The target was 7,8-dihydroneopterin aldolase, an enzyme of folate biosynthesis, from a Vulcanimicrobiota bacterium.

Target sequence: MDRITLRGVRAYGRHGYAAAERERRQVFAIDLSAEIDLRGAASSDDLSQTMDYASLHARLVHVVASTSYALLERLAADLLDAVFDDRRVVSAELTLSKPGILDGATPSVTLERFNPRYEAP

The starting binder, a helical minibinder of 68 residues: MSVIERLYDFFIRQYKAGEFDGQELYRLFKASARAVMQEADPEEYERLQEEFYRLVGEMARIIRERAQ

Co-folded model of the target and the binder:
Amino acid sequence: MDRITLRGVRAYGRHGYAAAERERRQVFAIDLSAEIDLRGAASSDDLSQTMDYASLHARLVHVVASTSYALLERLAADLLDAVFDDRRVVSAELTLSKPGILDGATPSVTLERFNPRYEAP
Amino acid sequence: MSVIERLYDFFIRQYKAGEFDGQELYRLFKASARAVMQEADPEEYERLQEEFYRLVGEMARIIRERAQ
Repeated sequence: MDRITLRGVRAYGRHGYAAAERERRQVFAIDLSAEIDLRGAASSDDLSQTMDYASLHARLVHVVASTSYALLERLAADLLDAVFDDRRVVSAELTLSKPGILDGATPSVTLERFNPRYEAP
Repeated sequence: MSVIERLYDFFIRQYKAGEFDGQELYRLFKASARAVMQEADPEEYERLQEEFYRLVGEMARIIRERAQ
């Protein structure tokens, strides 16, 4: 089944369980894999039949910048919600990380969800 | 009625009966459909893939309607 992948997105925002963490910008890393039927785009070379990578990247960066949450899980859910605004997306897997913030260790969460807003062509 | 459509009807019935939520419904249906599709030759695979997307579109509609 066809997928689009966007890996290594860097985004800046104010998120963290401690209130002090939410007072400063931090870097977050996003990896996304979205299940979407690409047969039309593959046969037609038409951008309108696939996800626009630049627009997707901008939307993910905007969610991180414009929200403030305690939990990575909550932010990751909002990021998936933004992906699911594209009704051609069947499902998606998203990993959200804070690179290196635990003395070099990287905490992360991965959510995988079916898109109930999916509409078949 | 294809094998995939019969699997779909089975899982939809259980979902409507409250056995699991829409996320589990998709997960279970996808896993079962993939098992059937893995045994198909290329021509049959293409037909089954097209049917899979159609049924998943119907599934999403049902999930949205019941969430209201």

The site on the target combined strand residues, including E35, V90, S91, R113 and F114, with the loop holding P116 and Y118. It also took in M1 and D37, in loops, and R39, in a helix. The binder met this surface with its second and third helices.

Nothing here was measured in an experiment: the structures and the binding outcomes are all computational predictions. Each step edited the best binder so far, which we will call the baseline, and was compared with it.

## Step 1: R34→Y and A60→T

We begin with R34→Y in helix 2 and A60→T in helix 3. R34 lay against the target's M1, and A60 nestled among its F114, P116 and Y118. This form was predicted to perform far worse than the baseline.

Y34 added a hydrogen bond to the target's E35 and T60 kept alanine's neighbors, but the binder's R64 stopped packing against the target's P116. Threonine may have crowded the loop, though either edit could be responsible.

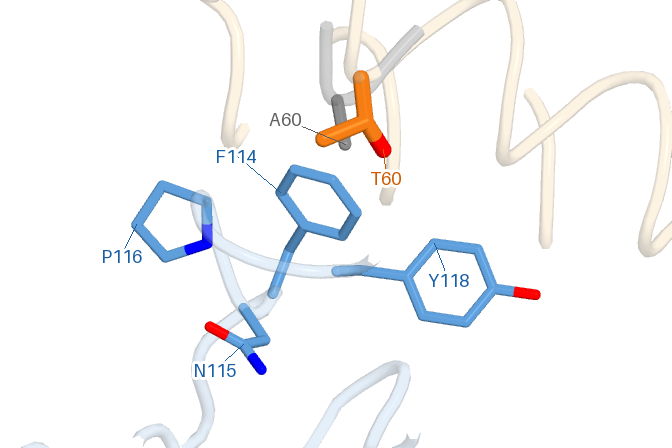
A60→T beside the target's F114, N115, P116 and Y118, with the old side chain gray, the new one orange and target residues blue. These views use one predicted model apiece and draw its polar contacts as dashes; the text follows the consensus of the predictions, so the two can differ.

## Step 2: Y45→R

Y45→R replaced a helix 3 tyrosine that only grazed the target's M1. Predicted binding stayed about level, and the baseline stood.

R45 found no lasting partner, and the binder's Y53 lost touch with the target's R39. Position 45 apparently contributed little.

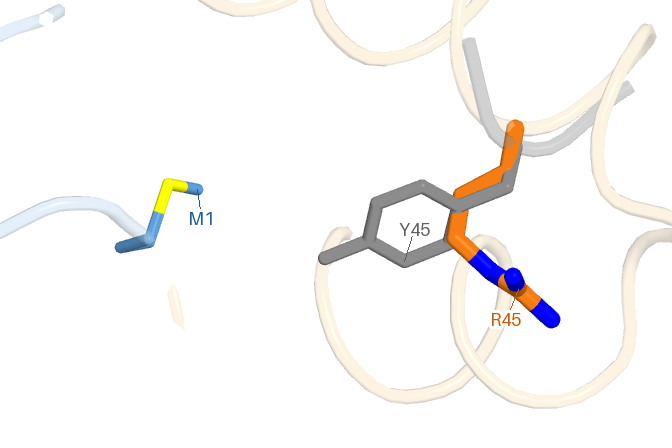
Y45→R with the target's M1.

## Step 3: V56→A

V56→A trimmed a helix 3 valine that rested against the target's F114 and Y118. With this edit, the design became a weaker binder in the prediction.

A56 reached Y118 but no longer F114. Elsewhere, the binder's M59 met F114 and its Y53 gained a backbone hydrogen bond with Y118, but these did not compensate. Valine's methyl groups probably filled a space against the aromatic rings that alanine could not.

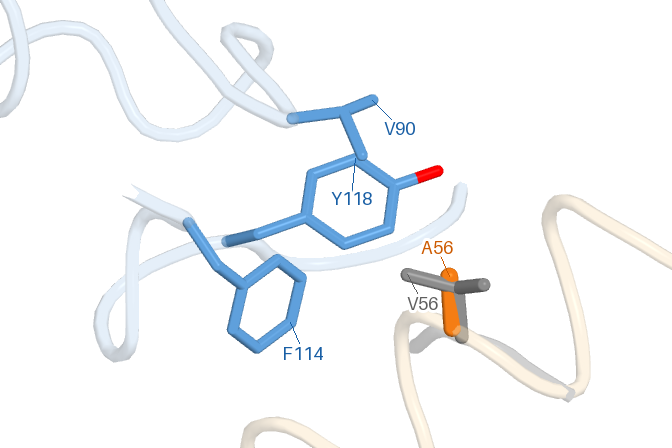
V56→A with the target's V90, F114 and Y118.

## Step 4: E50→M, A60→L and R64→K

Next came E50→M, A60→L and R64→K, all in helix 3. E50 brushed the target's R39, A60 faced its F114, P116 and Y118, and R64 lay against P116 while hydrogen bonding to the backbone of P116 and Y118. Together, the edits were predicted to be highly detrimental.

The binder could no longer be placed reliably on the target. Crowding by leucine and the loss of arginine's hydrogen bonding were both plausible causes.

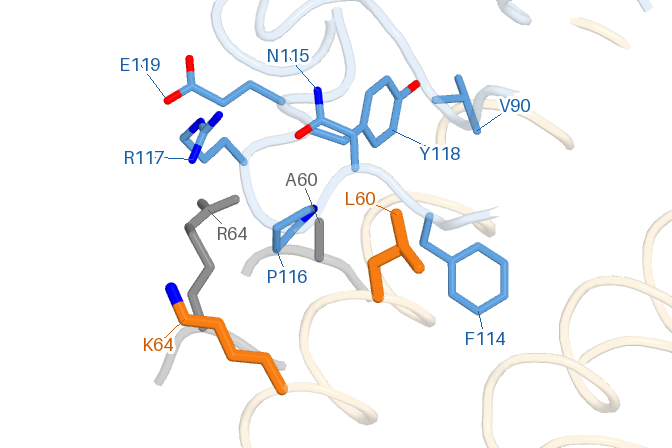
A60→L and R64→K with the target's V90 and its stretch from F114 to E119.

## Step 5: E46→R

E46→R reversed a charge in helix 3, where the glutamate made only glancing contact with the target's R39. All told, the variant was predicted to bind about as well as the baseline, which we kept.

R46 was just as loosely engaged. The two positive charges probably had room to avoid each other.

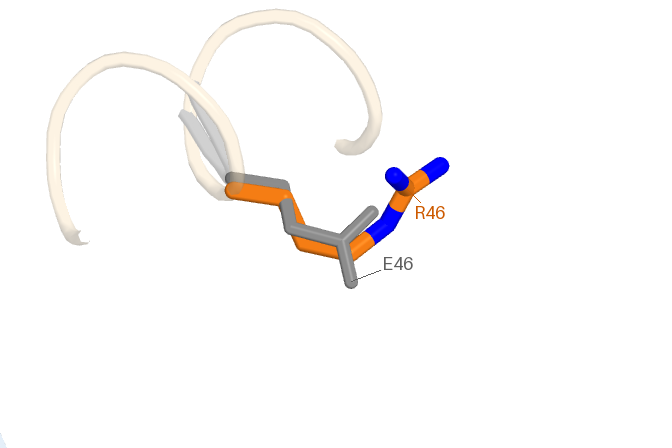
E46→R, with no target residue close enough to be drawn.

## Step 6: Y26→M and G57→L

Y26→M was paired with G57→L. In helix 2, Y26 hydrogen bonded to the target's E35 and lay across its V90, S91 and F114, while G57 in helix 3 skimmed its Y118 and A120. The computed verdict was strongly unfavorable.

No dependable arrangement of the complex emerged. Methionine lacks tyrosine's ring and hydroxyl, and leucine adds bulk where there was no side chain, so either could have disrupted the fit.

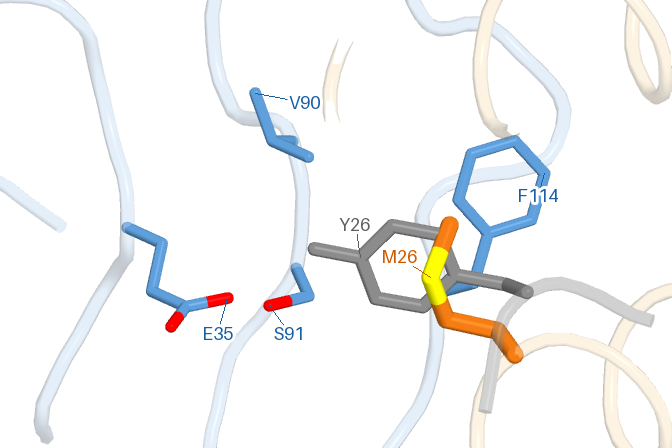
Y26→M with the target's E35, V90, S91 and F114.

## Step 7: A60→R

A60→R, on its own, put a long, charged side chain where alanine met the target's F114, P116 and Y118. This form performed far worse than the baseline in the prediction.

The binder's position became uncertain. Alanine's methyl group presumably let the helix sit close to the loop, in a spot too cramped and nonpolar for arginine.

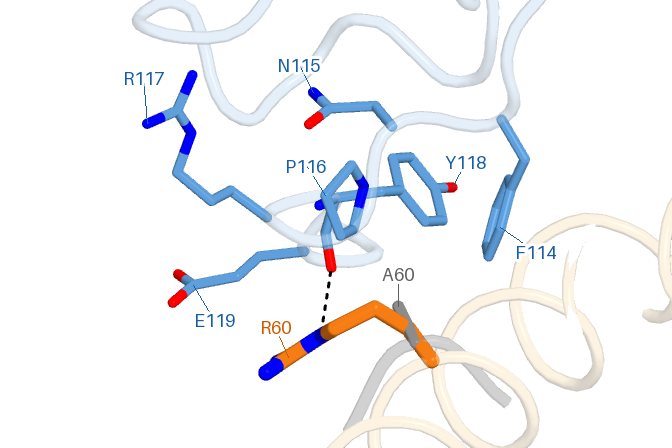
A60→R with the target's residues F114 through E119.

## Step 8: E50→Q, A60→E and R64→F

This step combined E50→Q, at the fringe of the target's R39, with A60→E and R64→F, whose original residues lay against the target loop holding P116 and Y118. Predicted binding dropped sharply.

The model offered no trustworthy placement. Glutamate brought charge to a nonpolar patch, and phenylalanine's side chain could not replace arginine's hydrogen bonds to the backbone. Both may have mattered.

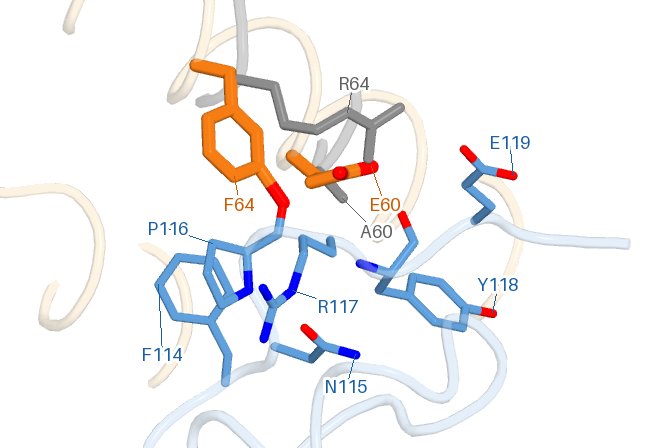
A60→E and R64→F with the target's residues F114 through E119.

## Step 9: E50→L and Y53→A

E50→L came with Y53→A. E50 was only just in contact with the target's R39, whereas Y53, a turn further along helix 3, spanned its D37, R39 and V90. The design became a much weaker predicted binder.

L50 remained marginal, A53 merely grazed the target's Y118 and A120, and the binder's R34 left the target's M1. Losing the broad tyrosine ring was the likelier cause, although that edit was not tested alone.

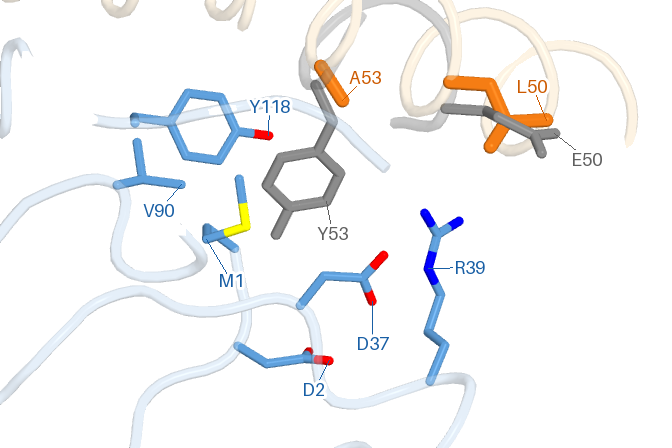
Y53→A and E50→L with the target's M1, D2, D37, R39, V90 and Y118.

## Step 10: Q49→W and A60→M

Q49→W and A60→M enlarged two helix 3 residues, the first lying against the target's R39 and the second against its F114, P116 and Y118. The pair was computed to be very damaging to binding.

The binding arrangement could not be established. Even flexible methionine may have been too large at position 60, though the tryptophan could also have interfered.

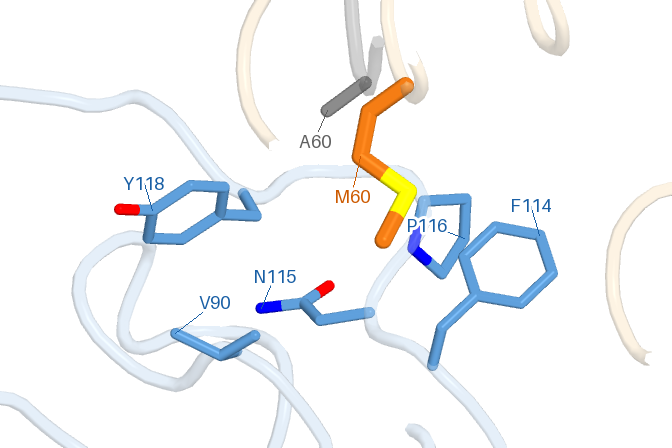
A60→M with the target's V90, F114, N115, P116 and Y118.

## Step 11: R27→V and R64→Q

R27→V and R64→Q removed two arginines. R27, in helix 2, had no persistent contact with the target, while R64 hydrogen bonded to the backbone of the target's P116 and Y118. Overall, the variant was predicted to bind more weakly.

V27 stayed out of contact, and Q64 still rested on P116 but made no hydrogen bonds to the loop. This suggested that arginine's reach and hydrogen bond donors mattered, although an indirect effect of V27 remained possible.

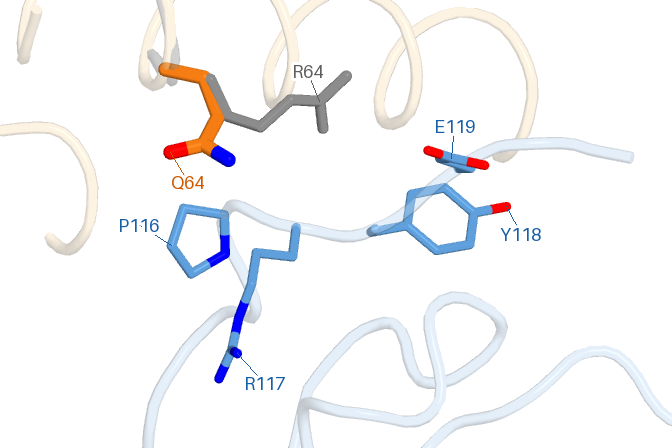
R64→Q with the target's P116, R117, Y118 and E119.

## Step 12: A60→L

Here A60→L was made alone, at the alanine facing the target's F114, P116 and Y118. The predicted effect on binding was heavily unfavorable.

The complex could not be modelled with confidence. Leucine is nonpolar and comfortable in helices, so size was the likely problem. This edit alone could have accounted for the result of step 4.

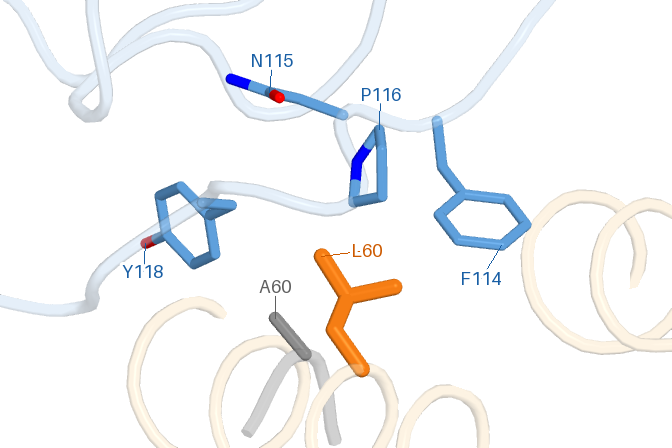
A60→L with the target's F114, N115, P116 and Y118.

## Step 13: E50→S

E50→S shortened the helix 3 glutamate that brushed the target's R39. This form was predicted to perform better and became the new baseline.

S50 hydrogen bonded to R39. The binder's E46 also gained a salt bridge and a backbone hydrogen bond with that arginine, while its Y53 gave up packing against it. The small hydroxyl side chain probably let R39 settle against the helix. Earlier replacements at position 50 had all come with other edits, so they offered no clean comparison.

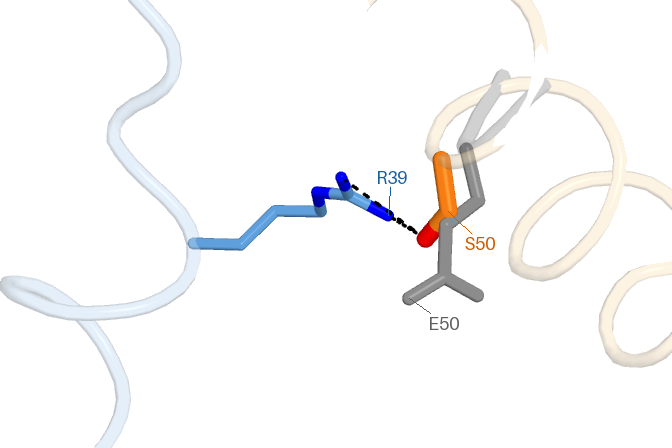
E50→S with the target's R39.

## Step 14: R34→E and A60→R

With S50 in place, R34→E and A60→R changed the residues lying against the target's M1 and its F114, P116 and Y118, respectively. Computed binding fell steeply.

E34 still touched M1, and R60 hydrogen bonded to the backbone of Y118. Despite new hydrogen bonds elsewhere, the binder's R64 lost its hold on the loop. R60 may have displaced it, in keeping with the poor prediction for A60→R alone.

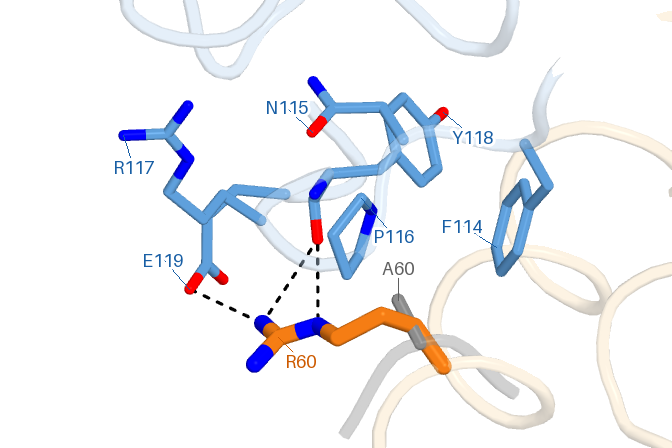
A60→R with the target's stretch from F114 to E119.

## Step 15: Y45→I, R54→L and A60→P

Y45→I, R54→L and A60→P all fell in helix 3. Y45 and R54 lightly touched the target's M1 and A120, respectively, and A60 sat against its F114, P116 and Y118. The result was a far weaker binder in the model.

I45 had no stable contact, L54 stayed peripheral, and P60 kept alanine's neighbors. However, the binder's R64 let go of P116, and its E46 lost the salt bridge to the target's R39. Proline may have distorted the helix, though its effect was not isolated.

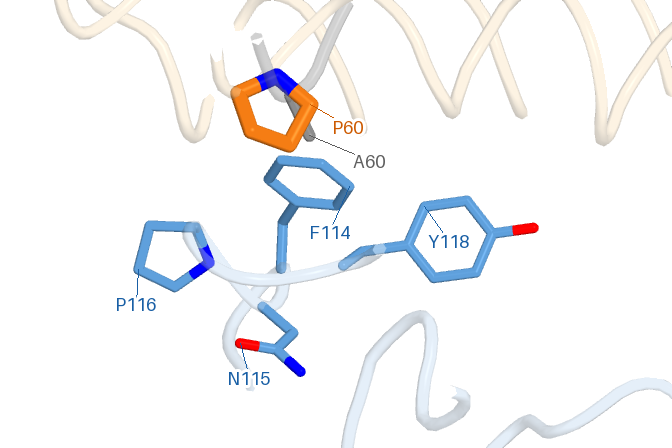
A60→P with the target's F114, N115, P116 and Y118.

## Step 16: R54→V, G57→I and R64→F

R54→V and G57→I altered residues at the edge of the target's A120, while R64→F replaced the arginine bonded to the backbone of its P116 and Y118. The set was predicted to be severely detrimental.

No reliable placement was found. Lost hydrogen bonding at position 64, new bulk at 57 and two beta-branched residues in a helix could each have contributed.

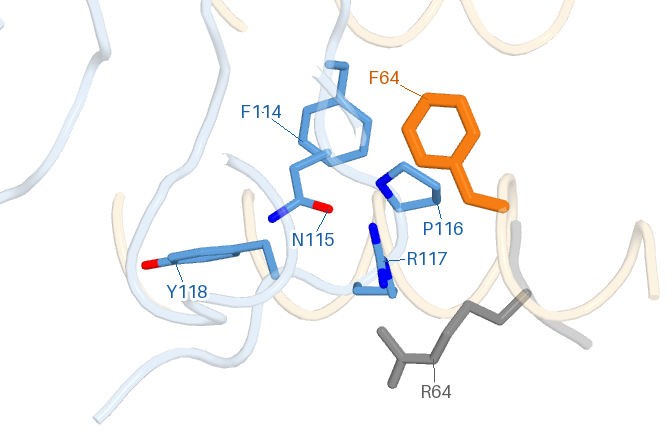
R64→F, with the variant laid onto the earlier design's pose, beside the target's residues F114 through Y118.

## Step 17: Q23→W and V56→K

Q23→W was combined with V56→K. In helix 2, Q23 lay against the target's R113 and F114 and hydrogen bonded to the F114 backbone, while V56 contacted F114 and Y118. On balance, the variant was predicted to bind much more weakly.

W23 extended its packing to the target's E112 but lost the hydrogen bond. K56 left F114 and formed a salt bridge with the target's E35, while the binder's K30 lost its own bridge to E35 and its E46 disengaged from R39. The new contacts seem to have been a poor trade.

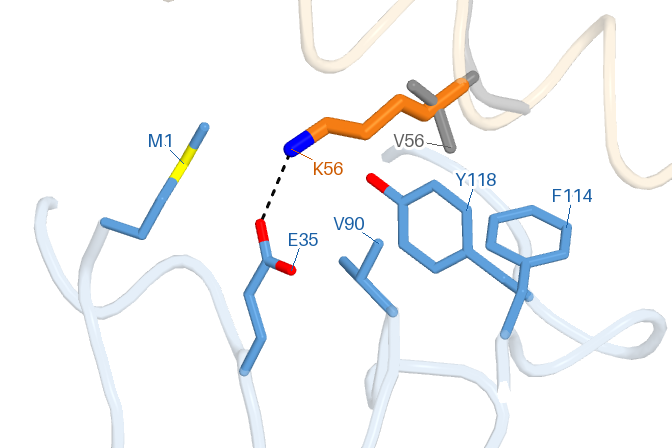
V56→K with the target's M1, E35, V90, F114 and Y118.

## Step 18: Q23→N and R54→Q

Q23→N shortened the amide that hydrogen bonded to the backbone of the target's F114, and R54→Q neutralized a residue skimming its A120. The computed effect was favorable, and both edits were carried forward.

N23 kept the hydrogen bond and the contact with the target's R113, though it no longer packed against F114. The binder's M59 now did, and Q54 grazed the target's A120 and P121. The shorter amide may have held the backbone with less flexibility, but the credit belongs to the pair.

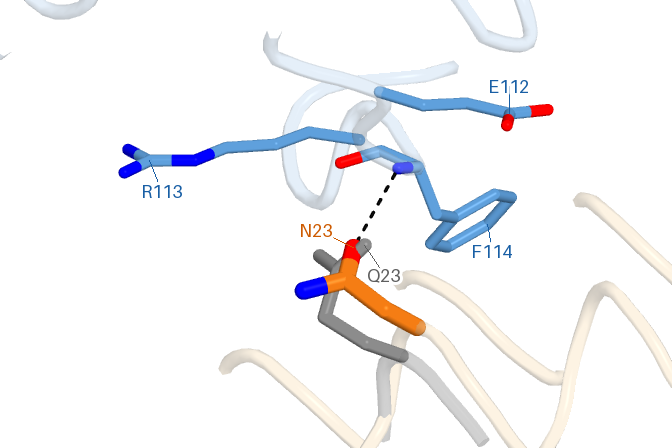
Q23→N with the target's E112, R113 and F114.

## Step 19: R13→N, Q49→L and R61→K

R13→N in helix 1 accompanied Q49→L and R61→K in helix 3. Of the old residues, only Q49 had a steady contact, against the target's R39. This form was predicted to outperform the baseline, and all three edits were kept.

N13 and K61 stayed clear of the target, while L49 lay against R39, perhaps suiting the nonpolar stem of its side chain. The binder's Y53 gained a hydrogen bond to the target's E35, and its M37 and M59 lost packing against M1 and F114, respectively. The contacts did not establish which edit helped.

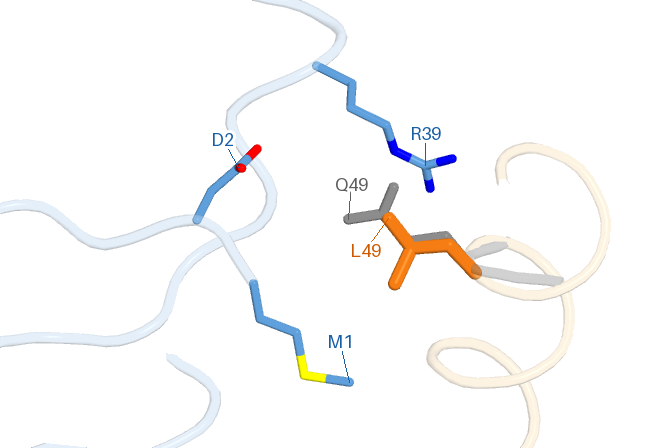
Q49→L with the target's M1, D2 and R39.

## What this target wants

The best design was the one from step 19, carrying R13→N, Q23→N, Q49→L, E50→S, R54→Q and R61→K. It was predicted to bind far better than the starting design, with a confidently modelled interface.

Final sequence: MSVIERLYDFFINQYKAGEFDGNELYRLFKASARAVMQEADPEEYERLLSEFYQLVGEMAKIIRERAQ

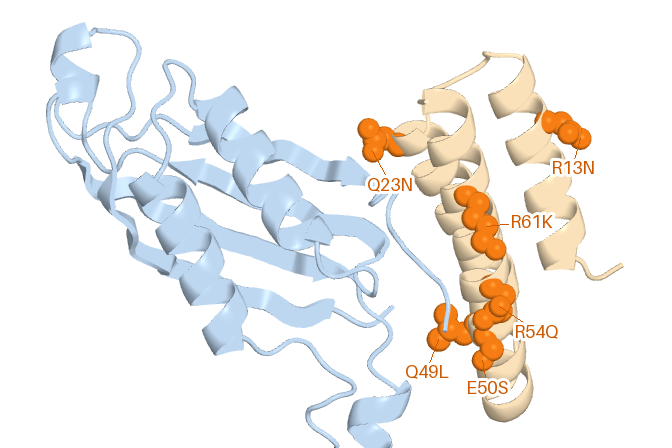
The whole final complex, with the target pale blue, the binder pale orange and side chains that differ from the start as orange spheres.

The predictions favor a close fit against the target's F114, P116 and Y118. On the binder, that means alanine at 60, valine's nonpolar bulk at 56 with I63 nearby, and arginine at 64 to reach the loop backbone. Every variant that replaced A60 fared far worse, and leucine or arginine there was enough alone.

Along the target's strands, the favored binder has a small amide at 23 for the F114 backbone, tyrosines at 26 and 53 that cover V90 and hydrogen bond to E35, and K30 pairing with E35. Its R34 and F52 cover the target's M1. Much of this rests on modelled contacts and combined edits, so the individual requirements are less certain.

Around the target's R39, the predictions favor serine at binder position 50, accompanied by E46 for a salt bridge and L49 for packing. They argue against enlarging position 60, shrinking 56, removing the tyrosine rings, or giving up hydrogen bonds to the target's backbone for extra bulk.